# Reading a minibinder's interface with DNA-deoxyinosine glycosylase

The starting design is an 85-residue minibinder that lays its strands across a helix of the target, a bacterial DNA-deoxyinosine glycosylase.

Target sequence: MHKQSFAAIISELPKTLILGSLPGDISLEVNQYYGHPRNRFWKMMFEIFETEFSEDYEIRKQLILQNKFALWDVAHSADRKGSMDVDMKNVLPNQIDELLNEYPTIDKIIFNGKKSEQLFWKYFDEKTSIEYISLPSTSPANAQFSYERLLKIWKNAII

Starting binder: QHVDEKRLPDSTPAERSMIAAAAQEAIEQGFNSDSPPLRVVYPDGSVLNLFVDGDEITAYVRLASGRRLEVRMTRDEARAAAAAQ

Predicted complex (target, then binder):
């Protein structure tokens, strides 16, 4: 089944771009980044920035924008039978070099999971102006990372 | 936009041998499926990004020349290539 990622969430002067691979099926269904109820991304971001947790997507987007984050995925589109990244075929990458040229204040890229990073290095070259950070996936499918362990790793990379 | 499967060029035997040696060294030092991806920058500016998943090793390489490679091998293949040096 052909699946397409969302437009980037980005403001005028972002510092950090967070990249996933391709949205999971629940996120696509609700049309929200990291929309699966058990994805730990939003809970962690509110906790890291010491802000009262909200399920309101507009509030969620404002949290990351206020902290100079941008969100995107490496894949613009791909064919995937289920929610598993290992099943992806016919990947068309997003134009990430063009985004970085348009927003030259970005000097850090965080990979949310190995699959996003693997796809990134398949299609894109490193830039000396950018720090690349490999982080374990916030997806509930990444069962080896408890919430507490994941939070510690993500907080250390962000703060 | 046209959907096209991207294929990186095949490595030369020398390139593959270099990558295998780097992979084997990393594995001997504890690199495994639970490790984050390993990034190596060489003095000539070449960059290696190494991934291990079980028995499968994948390397994405950008050489100083700008030449880009994707190399896949098993752990046994990496060990055999390293032992041949």
């Amino acid at each position: 089944m052909h699946k397409q990622s969302f437009a980037a969430i980005i403001s005028e002067l972002p510092k950090t771009l967070i990249l996933g691979s391709l949205p999971g099926d629940i996120s696509l269904e609700v049309n929200q980044y990291y929309g699966h109820p058990r994805n730990r991304f939003w809970k962690m971001m509110f906790e890291i920035f010491e802000t009262e947790f909200s399920e309101d997507y507009e509030i969620r987007k404002q949290l990351i924008l206020q902290n100079k984050f941008a969100l995107w995925d490496v894949a613009h589109s791909a064919d995937r039978k289920g929610s598993m990244d290992v099943d992806m075929k016919n990947v068309l990458p997003n134009q990430i070099d063009e985004l970085l040229n348009e927003y030259p204040t970005i000097d850090k890229i965080i990979f949310n999971g190995k699959k996003s990073e693997q796809l990134f290095w398949k299609y894109f070259d490193e830039k000396t102006s950018i720090e690349y950070i490999s982080l374990p996936s916030t997806s509930p499918a990444n069962a080896q990372f408890s919430y507490e362990r994941l939070l510690k790793i993500w907080k250390n990379a962000i703060i | 936009q046209h959907v096209d499967e991207k294929r990186l060029p095949d490595s030369t035997p020398a390139e593959r041998s270099m990558i295998a040696a780097a992979a084997q060294e990393a594995i001997e030092q504890g690199f495994n499926s639970d490790s984050p991806p390993l990034r190596v920058v060489y003095p000539d500016g070449s960059v290696l990004n190494l991934f291990v998943d079980g028995d499968e090793i994948t390397a994405y390489v950008r050489l100083a020349s700008g030449r880009r490679l994707e190399v896949r091998m098993t752990r046994d293949e990496a060990r055999a290539a390293a032992a041949a040096q």

All structures and binding outcomes here come from computation, and none is measured.

The binder's F51 and Y60 rest on the target helix, together covering E117, Q118, W121 and K122. Beyond the helix, the binder's R62 and R68 form salt bridges with the target's E126 and D125. Each mutant is compared with its parent, the best design so far.

## D34E and E70R

Is the D34E, E70R mutant a predicted improvement on the parent? No, it is a large step backward, with no reliable pose. Binder loop residue D34 only grazes the target, whereas E70, on the fifth strand, pairs with the target's K122. Arginine would turn that attraction into repulsion, a plausible cause, though neither change is tested alone.

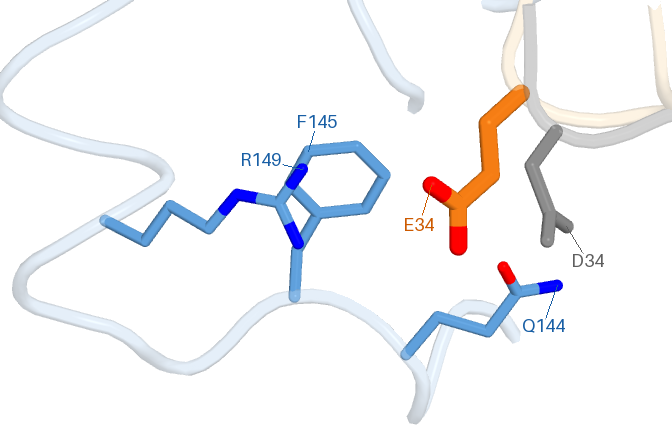
D34E near the target's Q144, F145 and R149, with the old side chain gray, the new one orange and target residues blue. Only one of the repeated predictions is pictured each time, with dashes for its possible hydrogen bonds; the text goes by what most predictions agree on, which may be fewer bonds.

## Y60M and R62V

Are Y60M and R62V likely to reinforce the interaction? No, they likely undermine it severely, leaving the binder's placement uncertain. Both sit on the fourth strand. Methionine lacks the hydroxyl with which Y60 can hydrogen-bond to the target's Q118, and valine cannot replace R62's salt bridge to E126. Either loss could matter.

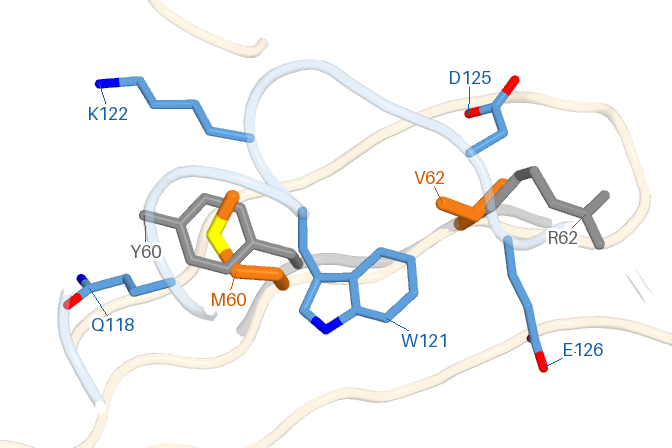
Y60M and R62V beside the target's Q118, W121, K122, D125 and E126.

## R62I

Is predicted binding lower or higher after R62I? Much lower, and no convincing complex emerges. This single change isolates the arginine, which lies against the target's D125 and pairs with E126. A short, branched hydrocarbon probably offers that acidic loop neither the reach nor the charge it needs.

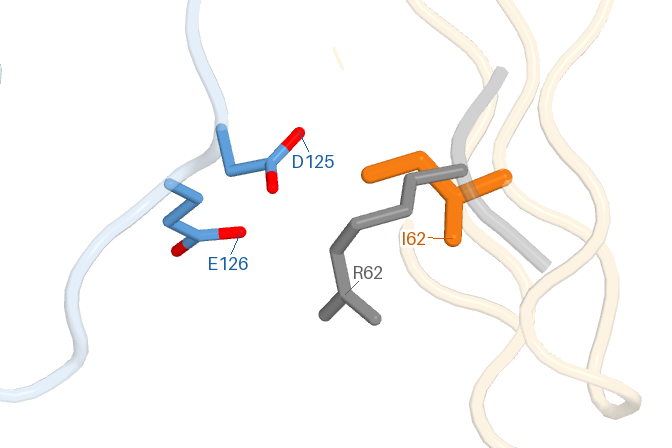
R62I facing the target's D125 and E126.

## D4W and K6Y

What happens to modelled binding with D4W and K6Y? It gets far weaker, with no settled docking. On the binder's first strand, D4 has no lasting target contact, and K6 leans on the target's Y123. Two bulky rings might disturb this strand, but the contacts do not establish a cause.

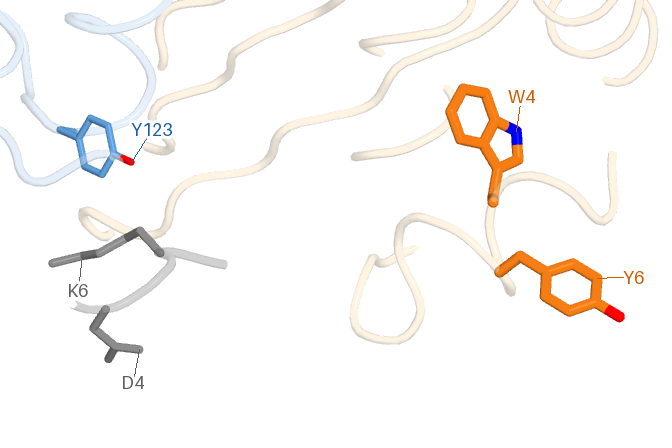
D4W and K6Y near the target's Y123, with the mutant laid onto the parent's pose.

## F51W

What does F51W do to predicted affinity? It lowers it sharply, and the pose becomes unreliable. From the third strand, F51 fits against the target's E117, Q118 and W121. Tryptophan is also aromatic, so the loss suggests that this spot is particular about ring size and shape.

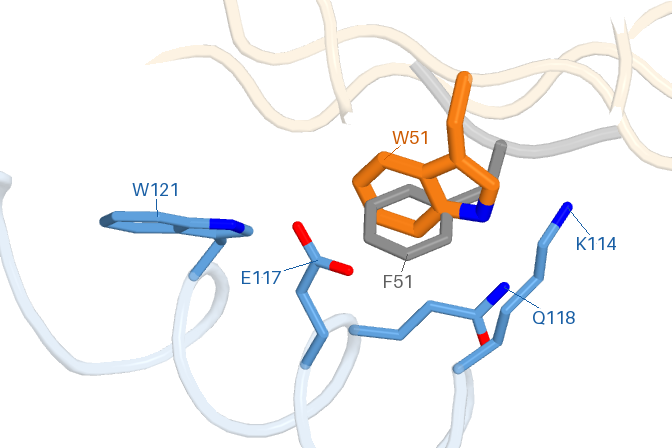
F51W against the target's K114, E117, Q118 and W121.

## V52Q and R62Y

Does the V52Q, R62Y mutant improve on the parent in the prediction? No, it falls far behind and cannot be placed with confidence. The binder's V52, on the third strand, only brushes the target's K114. Tyrosine at 62 has more reach than isoleucine but still no positive charge for E126, which may explain the loss without any help from V52Q.

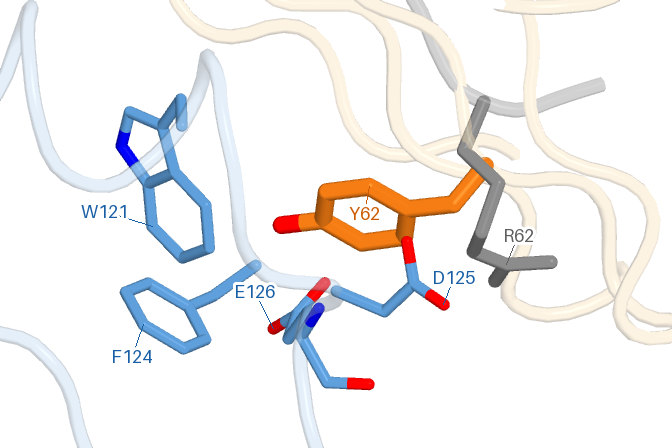
R62Y near the target's W121, F124, D125 and E126.

## V47D and F51S

Is the interaction likely to be strengthened by V47D and F51S? No, it is likely much weakened, and the binding mode is unresolved. Both changes lie on the third strand. V47 touches the target's E126, so aspartate would bring like charges together, while serine strips away the ring that covers the target helix. Their effects cannot be separated.

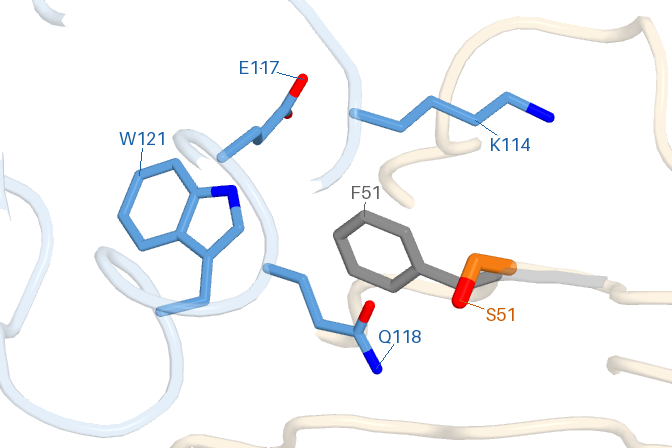
F51S beside the target's K114, E117, Q118 and W121, with the mutant overlaid on the parent's pose.

## V3T

Is computed binding lower or higher after V3T? Much higher, and this mutant becomes the parent. V3, in the binder's opening loop, has no steady contact, but threonine nestles against the target's K122 and hydrogen-bonds to its backbone.

The pose also shifts. The binder's E5 gains a salt bridge to K122, and D34 a hydrogen bond to Q144. In exchange, S35 loses its backbone bond to the target's K114, while R39's packing and N49's hydrogen bond with W121 disappear. The gain may owe as much to this rearrangement as to the hydroxyl.

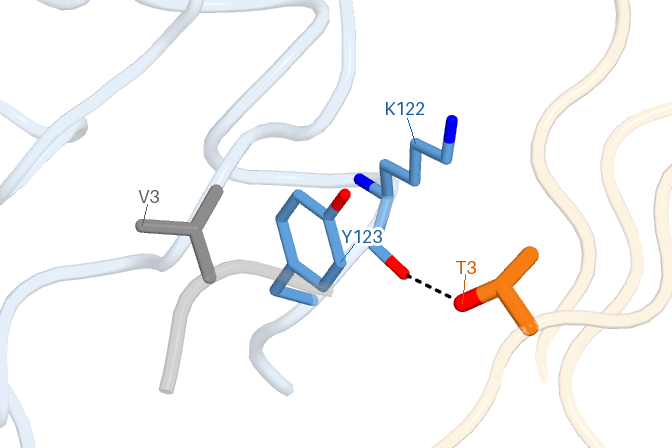
V3T at the target's K122 and Y123, with the old binder laid onto the new pose.

## T3V and S11V

What happens to predicted binding if we go with T3V and S11V? It improves, and both changes carry forward. The restored valine loses the hydrogen bond but now lies against the target's K122 and Y123, so the hydroxyl appears dispensable. The binder's E5 and R62 give up some packing while retaining salt bridges.

S11V, in a loop, is now the only difference from the starting sequence. Neither residue there holds a target contact, so the contacts leave its role unexplained.

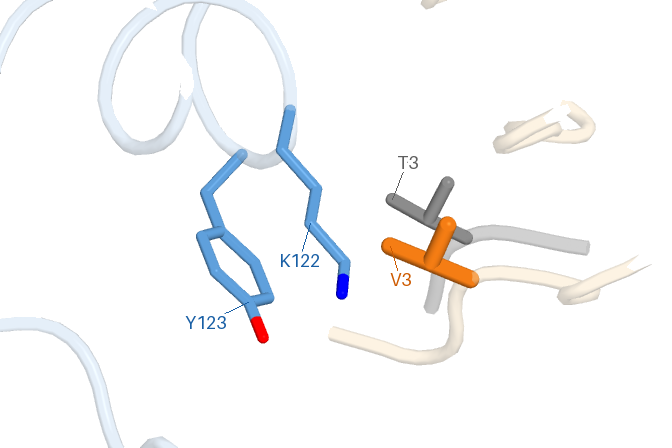
T3V next to the target's K122 and Y123.

## P36E, F51Y and Y60K

What do P36E, F51Y and Y60K do to expected affinity? They lower it greatly, leaving no dependable pose. Binder loop residue P36 hardly reaches the target's S134, but the other two cover its helix. Tyrosine adds a hydroxyl to the possibly snug site at 51, and lysine at 60 swaps a ring for a positive charge beside the target's K122. Any of the three could contribute.

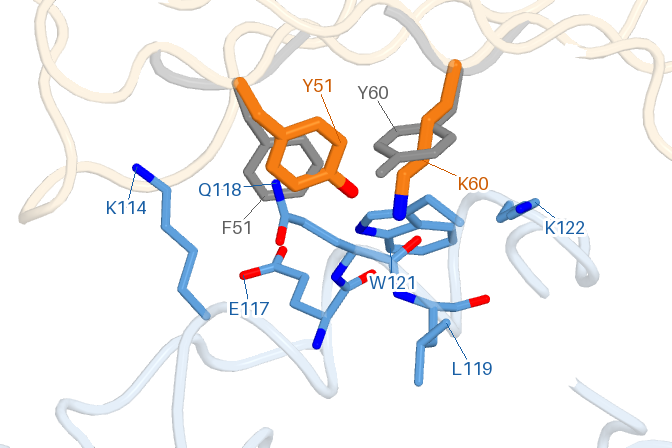
F51Y and Y60K along the target's K114, E117, Q118, W121 and K122, with the mutant laid onto the parent's pose.

## Q1S, N32T and R68F

Is the Q1S, N32T, R68F mutant predicted to bind better than the parent? No, far worse, and its position is undetermined. The binder's Q1 and N32 are loop residues that only skim the target. R68, on the fifth strand, bonds to the backbone of the target's K122, lies along Y123 and F124, and pairs with D125. Phenylalanine could supply only the packing, making it the likeliest suspect.

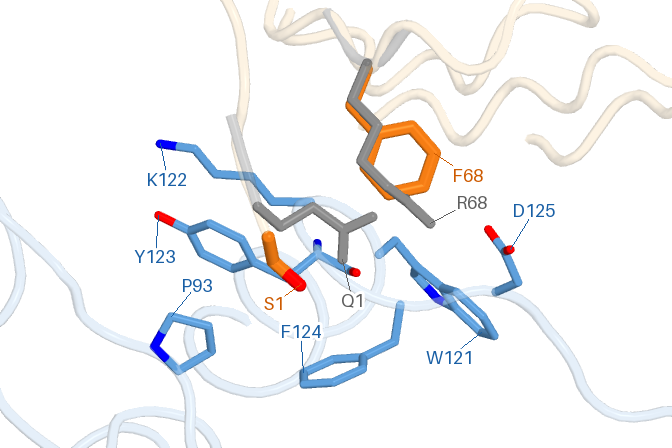
R68F and Q1S near the target's P93 and W121 through D125, with the mutant overlaid on the parent's pose.

## R39K, N49W and V52A

Are R39K, N49W and V52A likely to reinforce the interaction? No, they likely weaken it, though the binder still docks. On the second strand, lysine at 39 keeps the salt bridge to the target's E126 but loses the packing against it. W49 touches the target's W121 as asparagine does, and A52 preserves the backbone bond to K114.

Elsewhere, the binder's Y60 regains its hydrogen bond to Q118, while D34 loses its bond to Q144. The lost contacts may outweigh the gain, but no single change can be blamed.

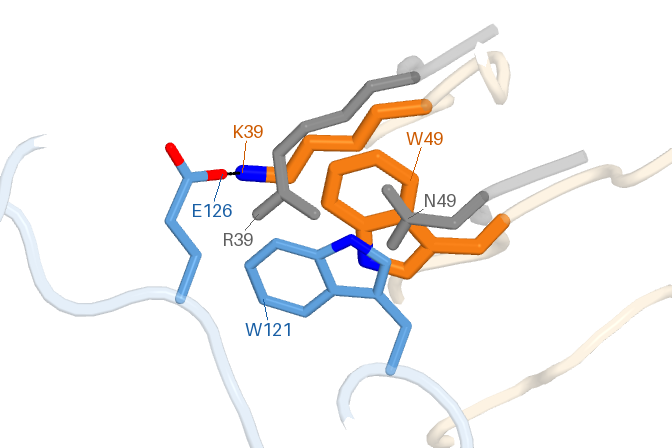
R39K and N49W beside the target's W121 and E126.

## P37D, F51K and R62I

Is modelled binding lower or higher after P37D, F51K and R62I? Far lower, without a credible pose. Binder loop residue P37 rests on the target's E117, which aspartate could repel. F51K removes the ring from the helix, and R62I removes a salt bridge, now to D125. Since R62I is damaging alone in the starting design, it may be sufficient here.

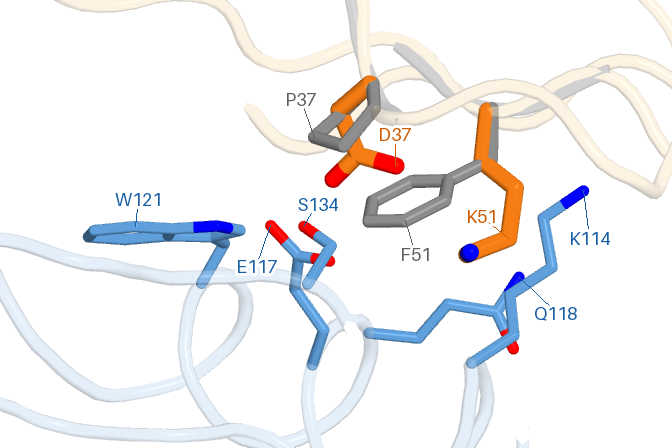
F51K and P37D near the target's K114, E117, Q118, W121 and S134, with the mutant laid onto the parent's pose.

## E5L and R62T

What becomes of predicted binding with E5L and R62T? It weakens drastically, and no clear arrangement is found. Each change removes a salt bridge, from the binder's E5 to the target's K122 and from R62 to D125. Threonine is polar but short and neutral, consistent with position 62 needing a long, positive side chain.

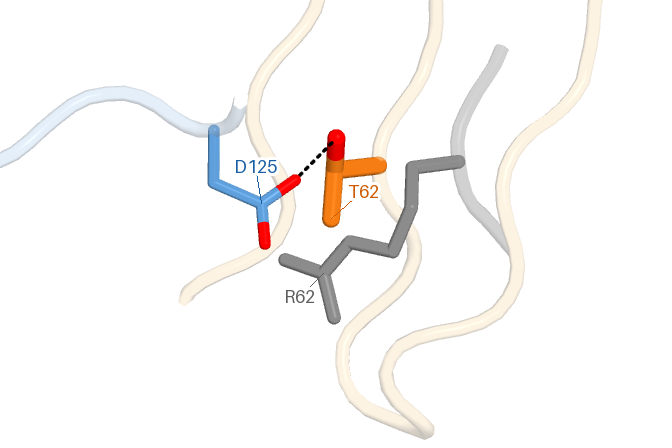
R62T opposite the target's D125.

## S33D, L48A and R79L

What do S33D, L48A and R79L do to computed affinity? They raise it, and this mutant becomes the parent. Binder loop residue 33 keeps its backbone bond to the target's K114, and its new negative charge may suit that lysine. The new salt bridge to K114, however, comes from the binder's D53. R39 also regains its packing on W121, while E70 loses some on K122.

Positions 48, on the third strand, and 79, in the second helix, make no steady target contact. Credit belongs to the three changes as a group.

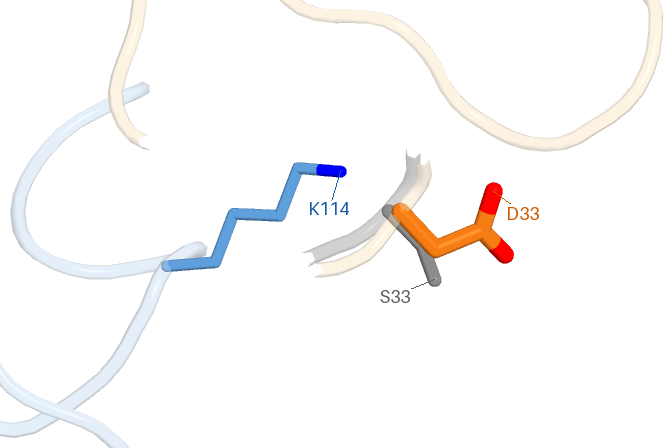
S33D beside the target's K114.

## P36Q and R39Y

Is the P36Q, R39Y mutant a predicted advance on the parent? No, it is a major setback, with no trustworthy pose. The binder's R39 lies on the target's W121 and pairs with E126. Tyrosine might keep some packing but cannot form the salt bridge. Replacing P36 could also loosen its loop, although it scarcely meets the target.

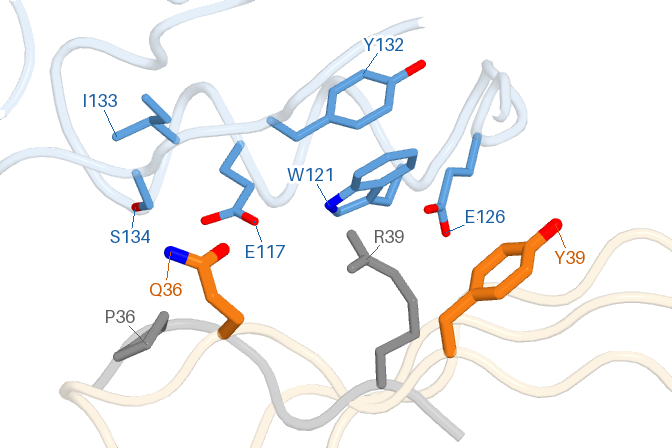
R39Y and P36Q near the target's E117, W121, E126 and Y132 through S134.

## R68I

Is R68I likely to reinforce the interaction? No, it likely undermines it badly, leaving the docking in doubt. In this parent, R68 bonds to the backbone of the target's Y123, lies against Y123 and F124, and pairs with D125. Isoleucine, like phenylalanine earlier, offers neither charge nor a side-chain hydrogen bond, suggesting that hydrophobic contact alone is not enough.

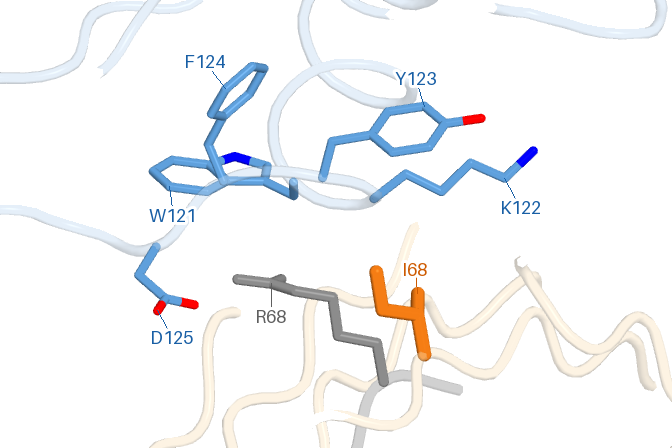
R68I beside the target's W121 through D125.

## What this target wants

The best design carries S11V, S33D, L48A and R79L. It is predicted to bind far better than the start, with a confidently modelled interface.

Final binder: QHVDEKRLPDVTPAERSMIAAAAQEAIEQGFNDDSPPLRVVYPDGSVANLFVDGDEITAYVRLASGRRLEVRMTRDEALAAAAAQ

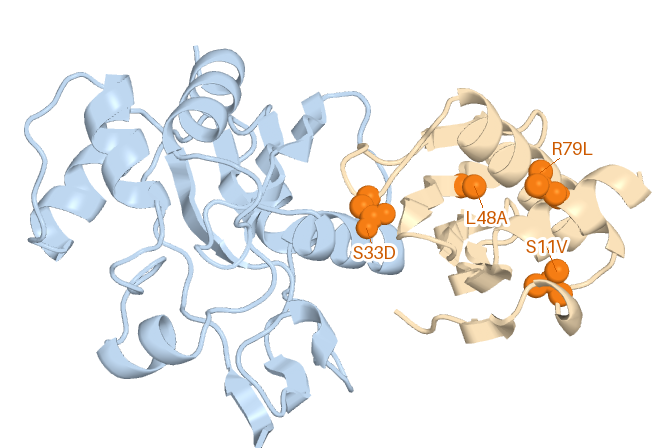
The final complex, with the target pale blue, the binder pale orange and side chains that differ from the start as orange spheres.

The predictions favor an aromatic center, with the binder's F51 and Y60 covering the target helix around Q118 and W121. Phenylalanine is preferred at 51, where even tryptophan fares poorly. The evidence for Y60 comes only from combined changes.

Around that center, they favor complementary charges. The binder's R62 and R68 meet the target's D125, and R39 meets E126, with the first two supported by single changes. On the basic side, the binder's E5 and E70 pair with K122, and D53 with K114. At the edges, V3 rests on K122 and Y123, and D34 bonds to Q144.

The predictions argue against trading these arginines for neutral residues or resizing F51 and, less directly, against putting like charges face to face. The favored designs keep the center and its salt bridges intact and vary the periphery.